Target, a BLUF domain-containing protein from Brevundimonas: MLYRLIFVSDAVGPTGTTTLSIAQILGVSERNNRRDDLCSAVLFHGGKILQAVEGARADIDRLMRRLSTDPRHCSLRILSDDPIDSRRIKSPMALCAVPAREVSRRLGQRDLTQLSAEEARTLLGACPQSWRVAA

Starting design, a 70-residue helical minibinder: MLSPSEFREEFKKNNPDLFRVLKRRGLEDEKIELLYRFDLLMQKNQEEALRFFRRYRRIFDELMRLEAEQ

The two are predicted to dock like this:
């Protein structure tokens, strides 16, 4: 049984610069996701992280346990955790191709942590390499 | 957007221990420049930034290893 987890968090790095923290998150997440047969789509914006992760229940639960103790992910908030028939995300790690100004336009005055699950799916779906065509 | 010199100074300020290790090994210019280029791409197009990260993955992995040793 496959599931899709959508969640948001604050990007908080031990370095105090978002660039190094982003690189650390990408490296660790891609390695762990490849090991655990997880696929993910990630968007960094305004110091926040929006993710969708697809995989088996046990693998997603293991990921969430790791994230709950990871200092690089603060204020983790799950937006949805739903069963799915098939994966829509093709790779262990995909990033959004939408320019930052377009992300800001879609958010208006809000940040990523203020999105509903439906809004988050729409925003992540604007990253074409993140999603397969739905059946 | 930061200039290359502003980015370097912010890196030193926020990562003093890592900067000392890099400078002692003569690696600070190379590693900070790589991070700066990655930062510019993240602002422009995150998908392109990910391709850059993957292309230079060995260098990023070494940087992460050095940081973890601090």
């Amino acid at each position: 049984m496959l599931y899709r987890l959508i969640f948001v968090s604050d990007a908080v790095g031990p370095t105090g610069t978002t660039t190094l923290s982003i690189a650390q998150i990408l490296g660790v997440s891609e390695r762990n996701n490849r090991r655990d047969d997880l696929c993910s789509a990630v968007l960094f914006h305004g110091g926040k992280i929006l993710q969708a992760v697809e995989g088996a229940r046990a693998d997603i639960d293991r990921l969430m346990r790791r994230l709950s103790t990871d200092p690089r992910h603060c204020s983790l908030r799950i937006l949805s955790d739903d069963p799915i028939d098939s994966r829509r995300i093709k790779s262990p790690m995909a990033l959004c191709a939408v320019p930052a100004r377009e992300v800001s336009r879609r958010l208006g005055q809000r940040d990523l942590t203020q999105l509903s699950a439906e809004e988050a799916r729409t925003l992540l779906g604007a990253c074409p390499q993140s999603w397969r065509v739905a059946a | 957007m930061l200039s290359p010199s502003e980015f370097r100074e912010e890196f030193k300020k926020n990562n003093p221990d890592l900067f000392r290790v890099l400078k002692r090994r003569g690696l600070e210019d190379e590693k900070i420049e790589l991070l700066y280029r990655f930062d510019l791409l993240m602002q422009k197009n995150q998908e392109e930034a990910l391709r850059f990260f993957r292309r230079y993955r060995r260098i990023f992995d070494e940087l992460m290893r050095l940081e973890a040793e601090q």

The site on the target combined a helical face, running from Thr19 to Arg31, with the strand residue Phe44 and a loop spanning Met93 to Ala97. Much of this surface was nonpolar, with the charged Glu30 and Arg31 at one end. The starting binder covered it mainly with its third and fourth helices. All structures and effects on binding described here were predicted by computation, and none was measured experimentally.

In round 1, Phe7→Ala ranked far worse than the starting design and was discarded. Phe7, in the binder's first helix, had rested against target Thr19, and with alanine there the complex could not be modelled with confidence. Cutting an aromatic side chain back to a methyl group may have removed support for the binder's own helices as well as for the interface.

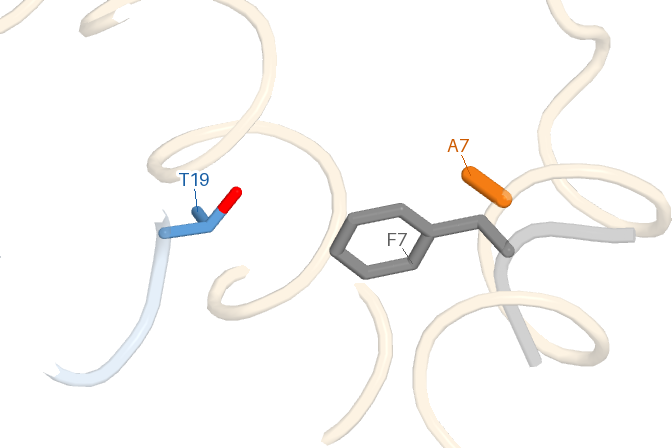
Phe7→Ala laid onto the earlier design's pose near target Thr19, with the old side chain in gray, the new one in orange and the target in blue. Here and below, any dashes link polar atoms that lie close in one sampled model; the text follows the consensus of the predictions, so the two can differ.

Asp39→His, in round 2, scored above the starting design and was carried forward. At this third-helix position, both aspartate and histidine lay against target Thr19 and hydrogen-bonded to it, so the contacts did not explain the gain. A largely neutral ring may have been easier to bury beside the threonine than a carboxylate, which is costly to strip of water.

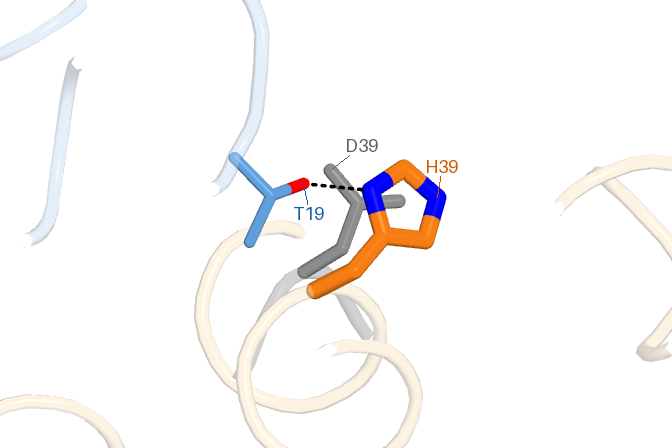
Asp39→His beside target Thr19.

Round 3 tested Gln46→Leu, a far poorer predicted binder than the best design so far. From the start of the fourth helix, Gln46 had hydrogen-bonded to the backbone of target Phe44 while packing against target Phe44 and Leu95. The variant had no reliable placement. Leucine is similar in size but cannot make that bond, which suggested that nonpolar contact alone was insufficient here.

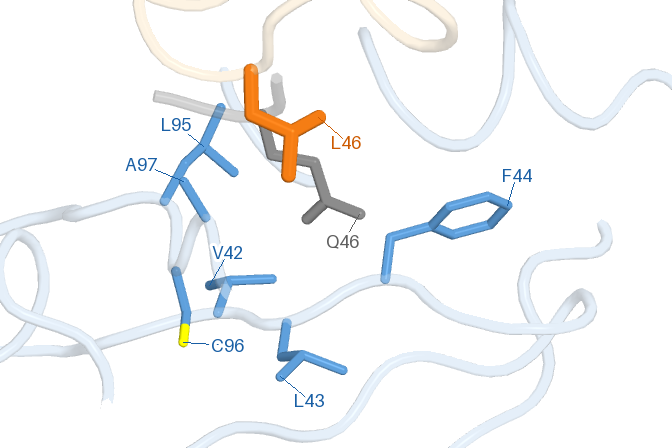
Gln46→Leu with target Val42 to Phe44 and Leu95 to Ala97.

With Arg54→Tyr in round 4, the design scored far below the best so far. Arg54, in the fourth helix, had tied two parts of the site together through a salt bridge to target Glu30 and a hydrogen bond to the backbone of target Met93. Tyrosine kept neither and only grazed target Ala134. Binder Leu50 gained a contact with target Leu26, apparently too little to offset the loss of the charged group.

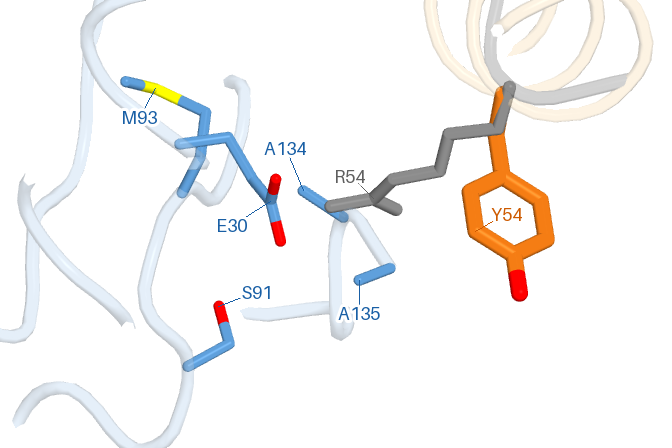
Arg54→Tyr with target Glu30, Met93 and Ala134.

Phe38→Leu ranked about level with the best design so far in round 5 and was not adopted. In the third helix, Phe38 had covered target Thr19, Ile22, Ala23 and Leu26. Leucine reached only Thr19 and Ala23 of these, and binder Phe60 lost its contact with target Ala23. A smaller hydrophobic side chain therefore seemed adequate, even with less of the target helix covered.

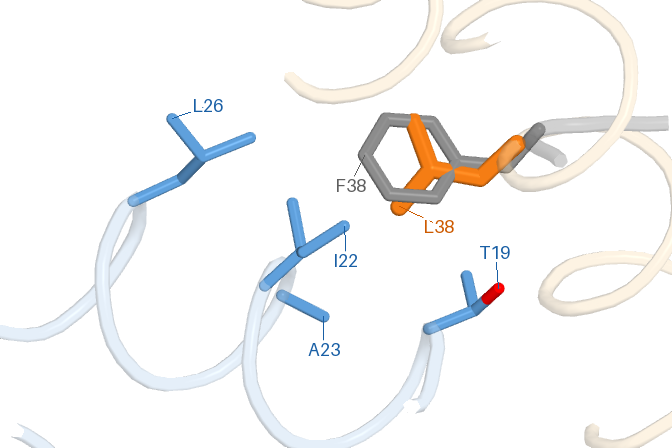
Phe38→Leu with target Thr19, Ile22, Ala23 and Leu26.

At the same position, Phe38→Tyr ranked far worse in round 6. In place of phenylalanine's packing along the target helix, there was no dependable binding arrangement. Tyrosine adds only a hydroxyl, so the likely difficulty was extra length or a polar group in a close, mostly nonpolar space. Either reading fitted the tolerance for leucine.

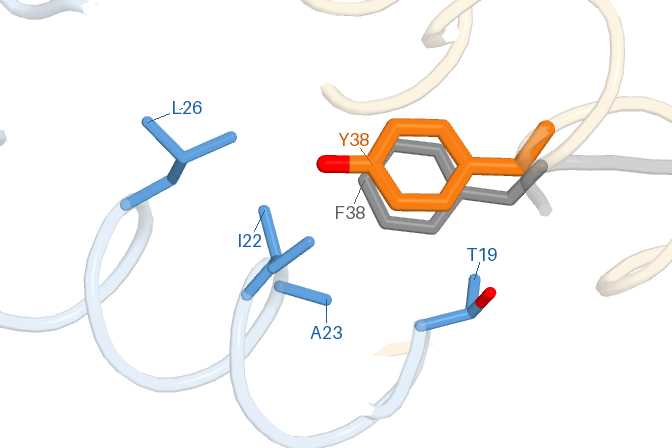
Phe38→Tyr alongside target Thr19, Ile22, Ala23 and Leu26.

Round 7 introduced Glu47→Ala, which gave a better predicted binder and became the best design so far. Glu47, early in the fourth helix, had packed against target Ala97. Alanine kept that contact and also touched target Pro128, although the latter contact did not persist in later models. The benefit may have come from setting a small, uncharged, helix-favoring residue against the target loop.

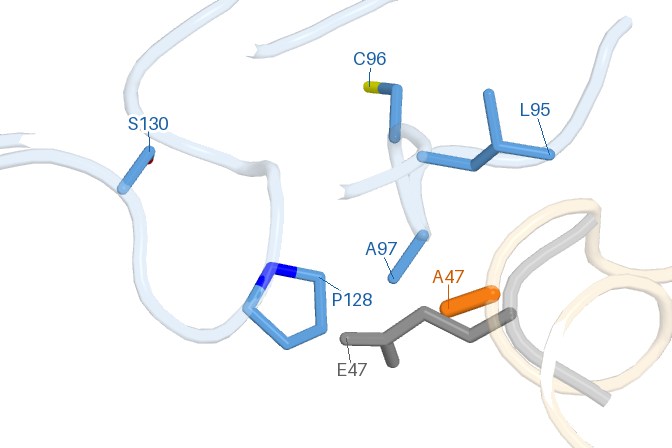
Glu47→Ala near target Leu95, Ala97 and Pro128.

In round 8, Arg54→Pro scored far below the new best design. The arginine's links to target Glu30 and Met93 were removed, and the binder could not be placed with confidence. Proline also lacks a backbone amide hydrogen and tends to kink helices, so it may have disturbed the fourth helix, which supplied much of the interface.

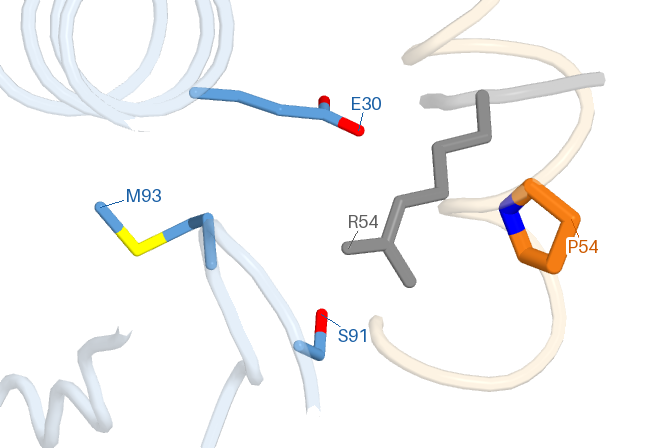
Arg54→Pro with target Glu30, Ser91 and Met93.

Round 9 combined Asn15→His/Val21→Leu/Met64→Phe, which ranked better, and all three mutations were kept. In the loop after the binder's first helix, Asn15 had only brushed target Leu20, whereas His15 packed against target Thr18 and Leu20. Its neighbor Asn14 also gained contact with target Thr18. In the fourth helix, Phe64 retained methionine's contacts with target Ala23 and Gln24 and reached target Leu20 as well. Binder position 21, in the second helix, made no consistent contact with the target before or after. Fuller coverage around target Leu20 was a plausible cause of the gain, but no single mutation could be credited.

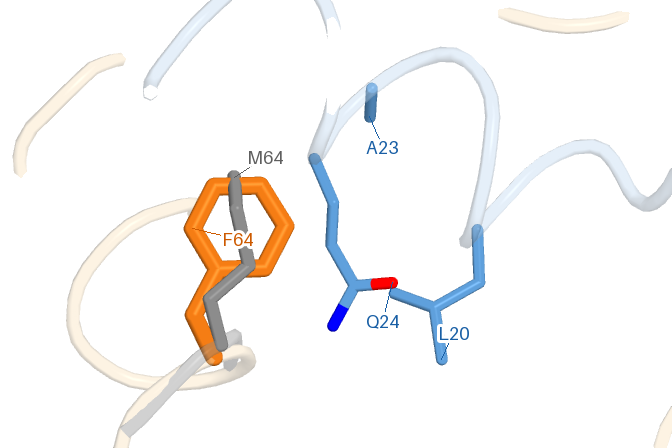
Met64→Phe with target Leu20, Ala23 and Gln24.

Phe7→Ile, in round 10, produced a far poorer predicted binder than the best design so far. Isoleucine did not maintain the ring's contact with target Thr19. Binder Asn14 also came away from target Thr18, and binder His15 from target Thr18 and Leu20. Together with the alanine result, this suggested that hydrophobicity alone was not enough, and that phenylalanine's size and shape helped position the first helix and its adjoining loop.

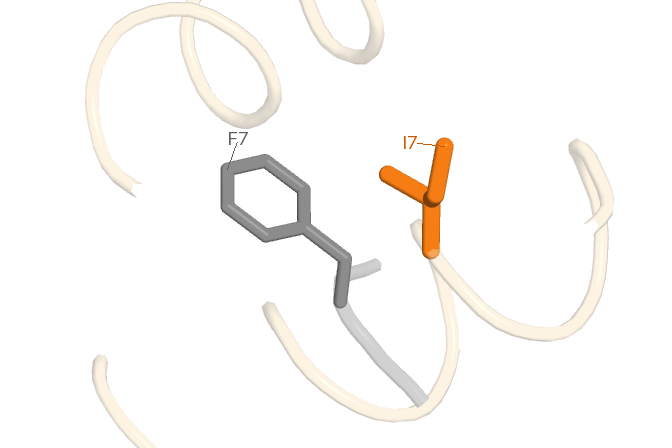
Phe7→Ile, with the old binder laid onto the new pose and no target residue close enough to be drawn.

The Gln46→Lys/Leu50→Lys/Phe64→Gln variant of round 11 ranked far worse. The replaced residues had supplied, respectively, the hydrogen bond to target Phe44, packing along target Met93 to Leu95, and cover for target Leu20, Ala23 and Gln24. No trustworthy model of the complex emerged. Bringing two lysines to a largely nonpolar patch was probably costly, although the effects of the three mutations could not be separated.

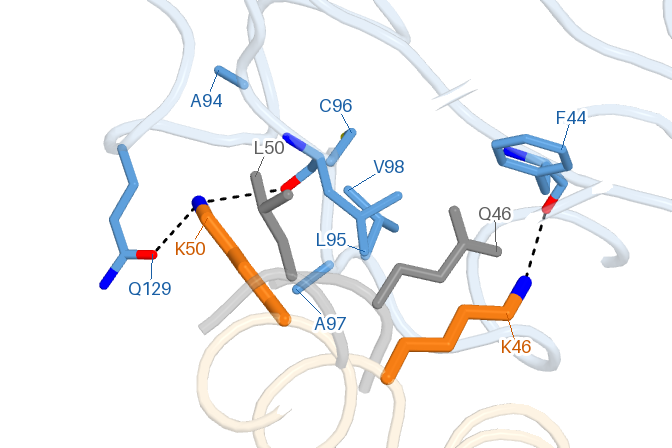
Gln46→Lys/Leu50→Lys with target Phe44 and Ala94 to Val98.

In round 12, His39→Phe/Gln46→Glu/Phe64→Tyr scored far below the best design so far. Phe39 made only glancing contact with target Thr19. Glu46 left target Phe44 and hydrogen-bonded to the backbone of target Ala97 instead, perhaps because a carboxylate cannot donate a hydrogen bond as an amide can. Tyr64 lay against target Gln24 and Arg72, away from target Leu20 and Ala23. Binder His15 gained a hydrogen bond to target Thr18, but binder Phe38 lost target Ile22 and Leu26, and binder Ala47 lost target Ala97. The interface appeared to have shifted broadly, with no one mutation identifiable as the cause.

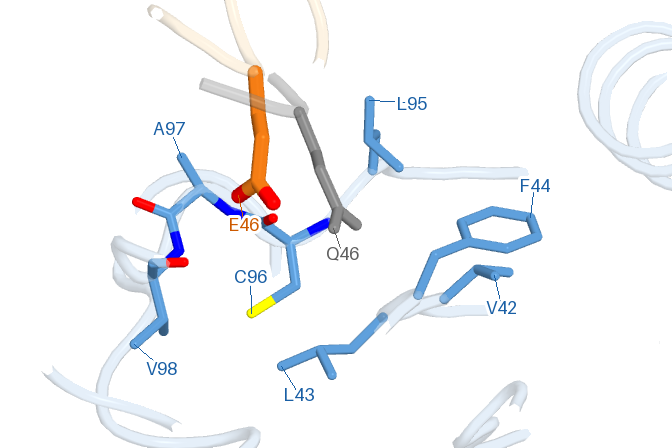
Gln46→Glu with target Phe44, Leu95 and Ala97.

Ala47→Ile made the design a far poorer predicted binder in round 13. Both residues touched target Ala97, so the contacts offered no explanation. Since alanine had also outranked glutamate, the position seemed to favor a small side chain. The β-branched isoleucine may have crowded the target loop or fitted less well into the binder's helix.

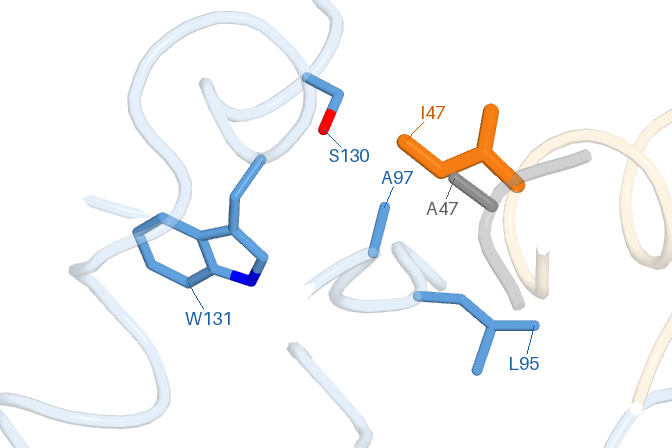
Ala47→Ile near target Leu95, Ala97, Ser130 and Trp131.

Round 14 brought Asn14→Leu/Arg54→Pro/Glu67→Arg, which ranked far worse. Binder Asn14 had touched target Thr18, binder Arg54 had bridged target Glu30 and Met93, and binder Glu67 had hydrogen-bonded to target Gln24. The variant's position on the target was left uncertain. Proline at position 54 had been enough to cause such a result in round 8, so little could be inferred about the other two mutations.

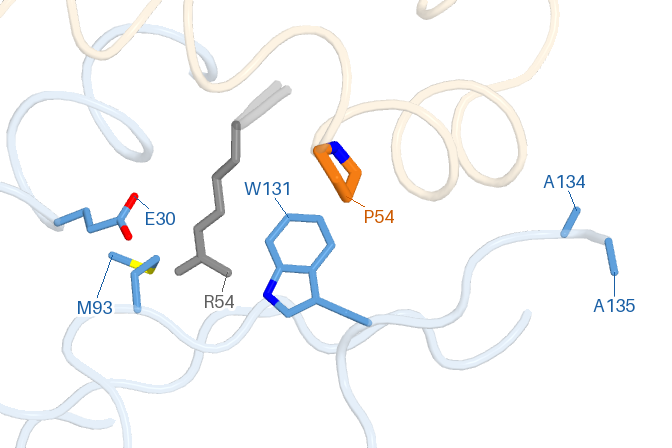
Arg54→Pro with target Glu30, Met93 and Trp131.

In round 15, Phe53→Met scored far below the best design so far. From the fourth helix, Phe53 had lain across target Ala23, Leu26 and Gly27. Methionine kept the first two but missed the glycine, and binder Arg57 lost its hydrogen bond to that glycine's backbone. Because glycine has no side chain, it leaves a shallow hollow on a helix, which a broad, rigid ring probably filled better than a flexible chain.

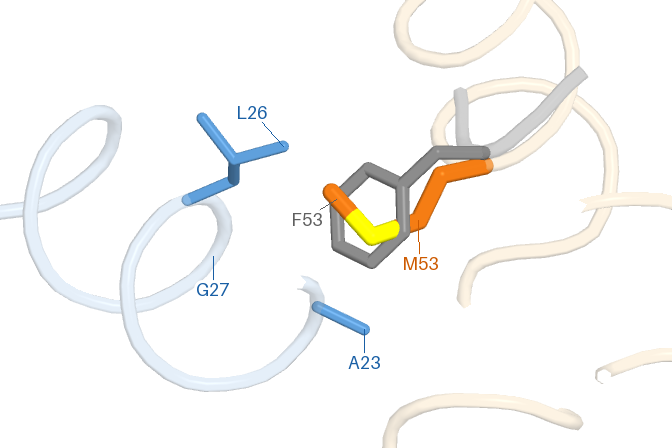
Phe53→Met with target Ala23, Leu26 and Gly27.

Ala47→Leu/Phe53→Trp/Leu63→Met, in round 16, was a far poorer predicted binder. Leu47 still touched target Ala97. Trp53 kept phenylalanine's contacts, reached target Met93 and hydrogen-bonded to the backbone of target Ala23. However, Met63 only skimmed target Leu20, where leucine had packed. Binder Phe38 lost target Leu26, and binder Phe64 lost target Leu20 and Ala23, although binder His15 gained a hydrogen bond to target Thr18. Added bulk at position 47 or 53 may have lifted other side chains off the target helix, but neither change was tested alone.

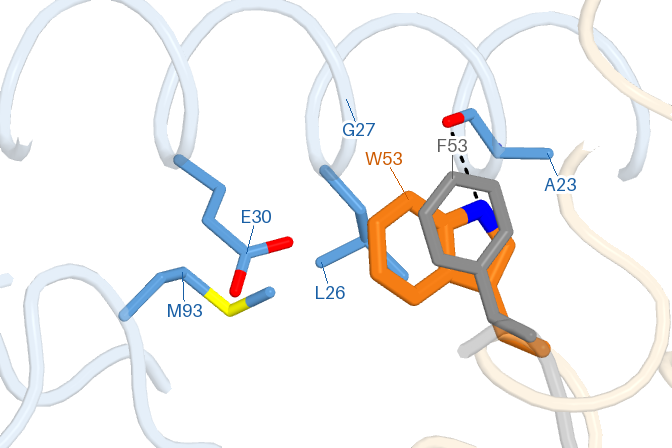
Phe53→Trp with target Ala23, Leu26, Gly27 and Met93.

Round 17 tested Phe64→Ile, which scored about the same as the best design so far, and phenylalanine was retained. Isoleucine covered the same target residues, Leu20, Ala23 and Gln24, suggesting that an aromatic ring was not required. Elsewhere, binder Leu63 lost contact with target Leu20, and the hydrogen bonds from binder His39 to target Thr19 and from binder Glu67 to target Gln24 disappeared, all at little apparent cost.

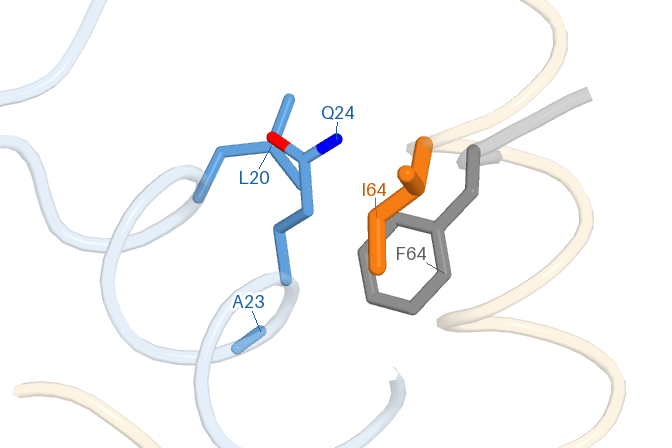
Phe64→Ile with target Leu20, Ala23 and Gln24.

His39→Tyr left the ranking essentially unchanged in round 18 and was not carried forward. Tyrosine rested on target Thr19 without histidine's hydrogen bond, and binder Leu35 lost its contact with the same threonine. The bond thus seemed dispensable, consistent with histidine's earlier advantage over aspartate arising from its ring or from removal of the negative charge.

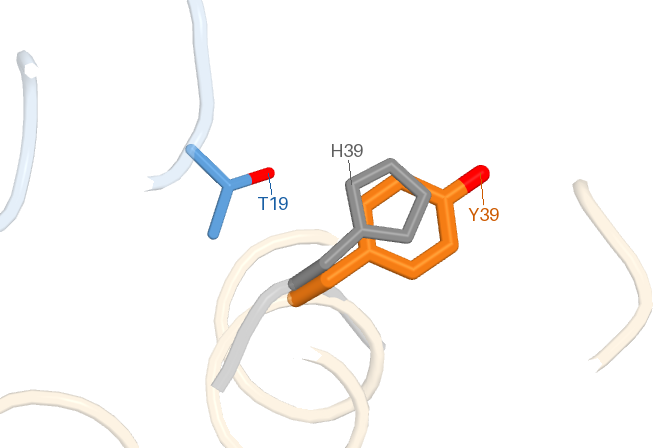
His39→Tyr beside target Thr19.

The best design overall carried Asn15→His/Val21→Leu/Asp39→His/Glu47→Ala/Met64→Phe, accumulated in rounds 2, 7 and 9. It ranked far better than the starting design, and its interface was predicted with confidence.

Final design: MLSPSEFREEFKKNHPDLFRLLKRRGLEDEKIELLYRFHLLMQKNQAEALRFFRRYRRIFDELFRLEAEQ

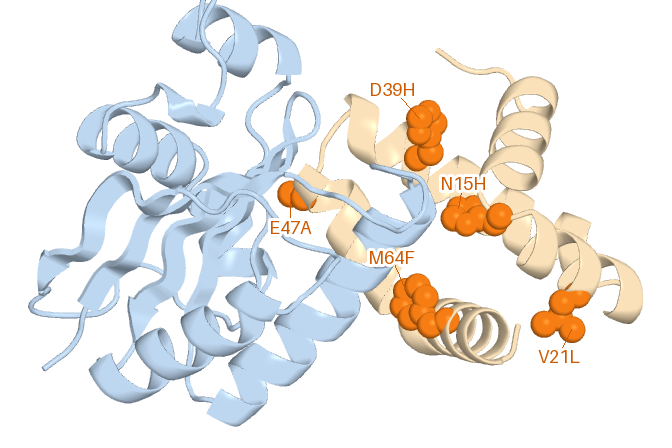
The whole final complex, with the target in pale blue, the binder in pale orange and the side chains that differ from the start as orange spheres.

Taken together, the predictions favored a binder that covered the target helix with closely fitted hydrophobic side chains and anchored itself nearby through specific polar bonds. On the binder, phenylalanine was preferred at position 7, beside target Thr19, and at position 53, over target Gly27. Position 38 accepted phenylalanine or leucine, and position 64 phenylalanine or isoleucine. The favored polar anchors were Gln46, bonded to the backbone of target Phe44, and Arg54, joining target Glu30 to the backbone of target Met93. Histidine or tyrosine suited binder position 39, and alanine suited position 47. Binder Leu50 and His15 added packing, though neither was assessed in isolation.

The predictions disfavored smaller aliphatic or flexible replacements for binder Phe7 and Phe53, tyrosine at 38, leucine at 46, glutamate and especially isoleucine at 47, and tyrosine or proline at 54. Charged residues at binder positions 46 and 50 and tryptophan at 53 appeared only in combinations that ranked far worse, so the case against each was less certain.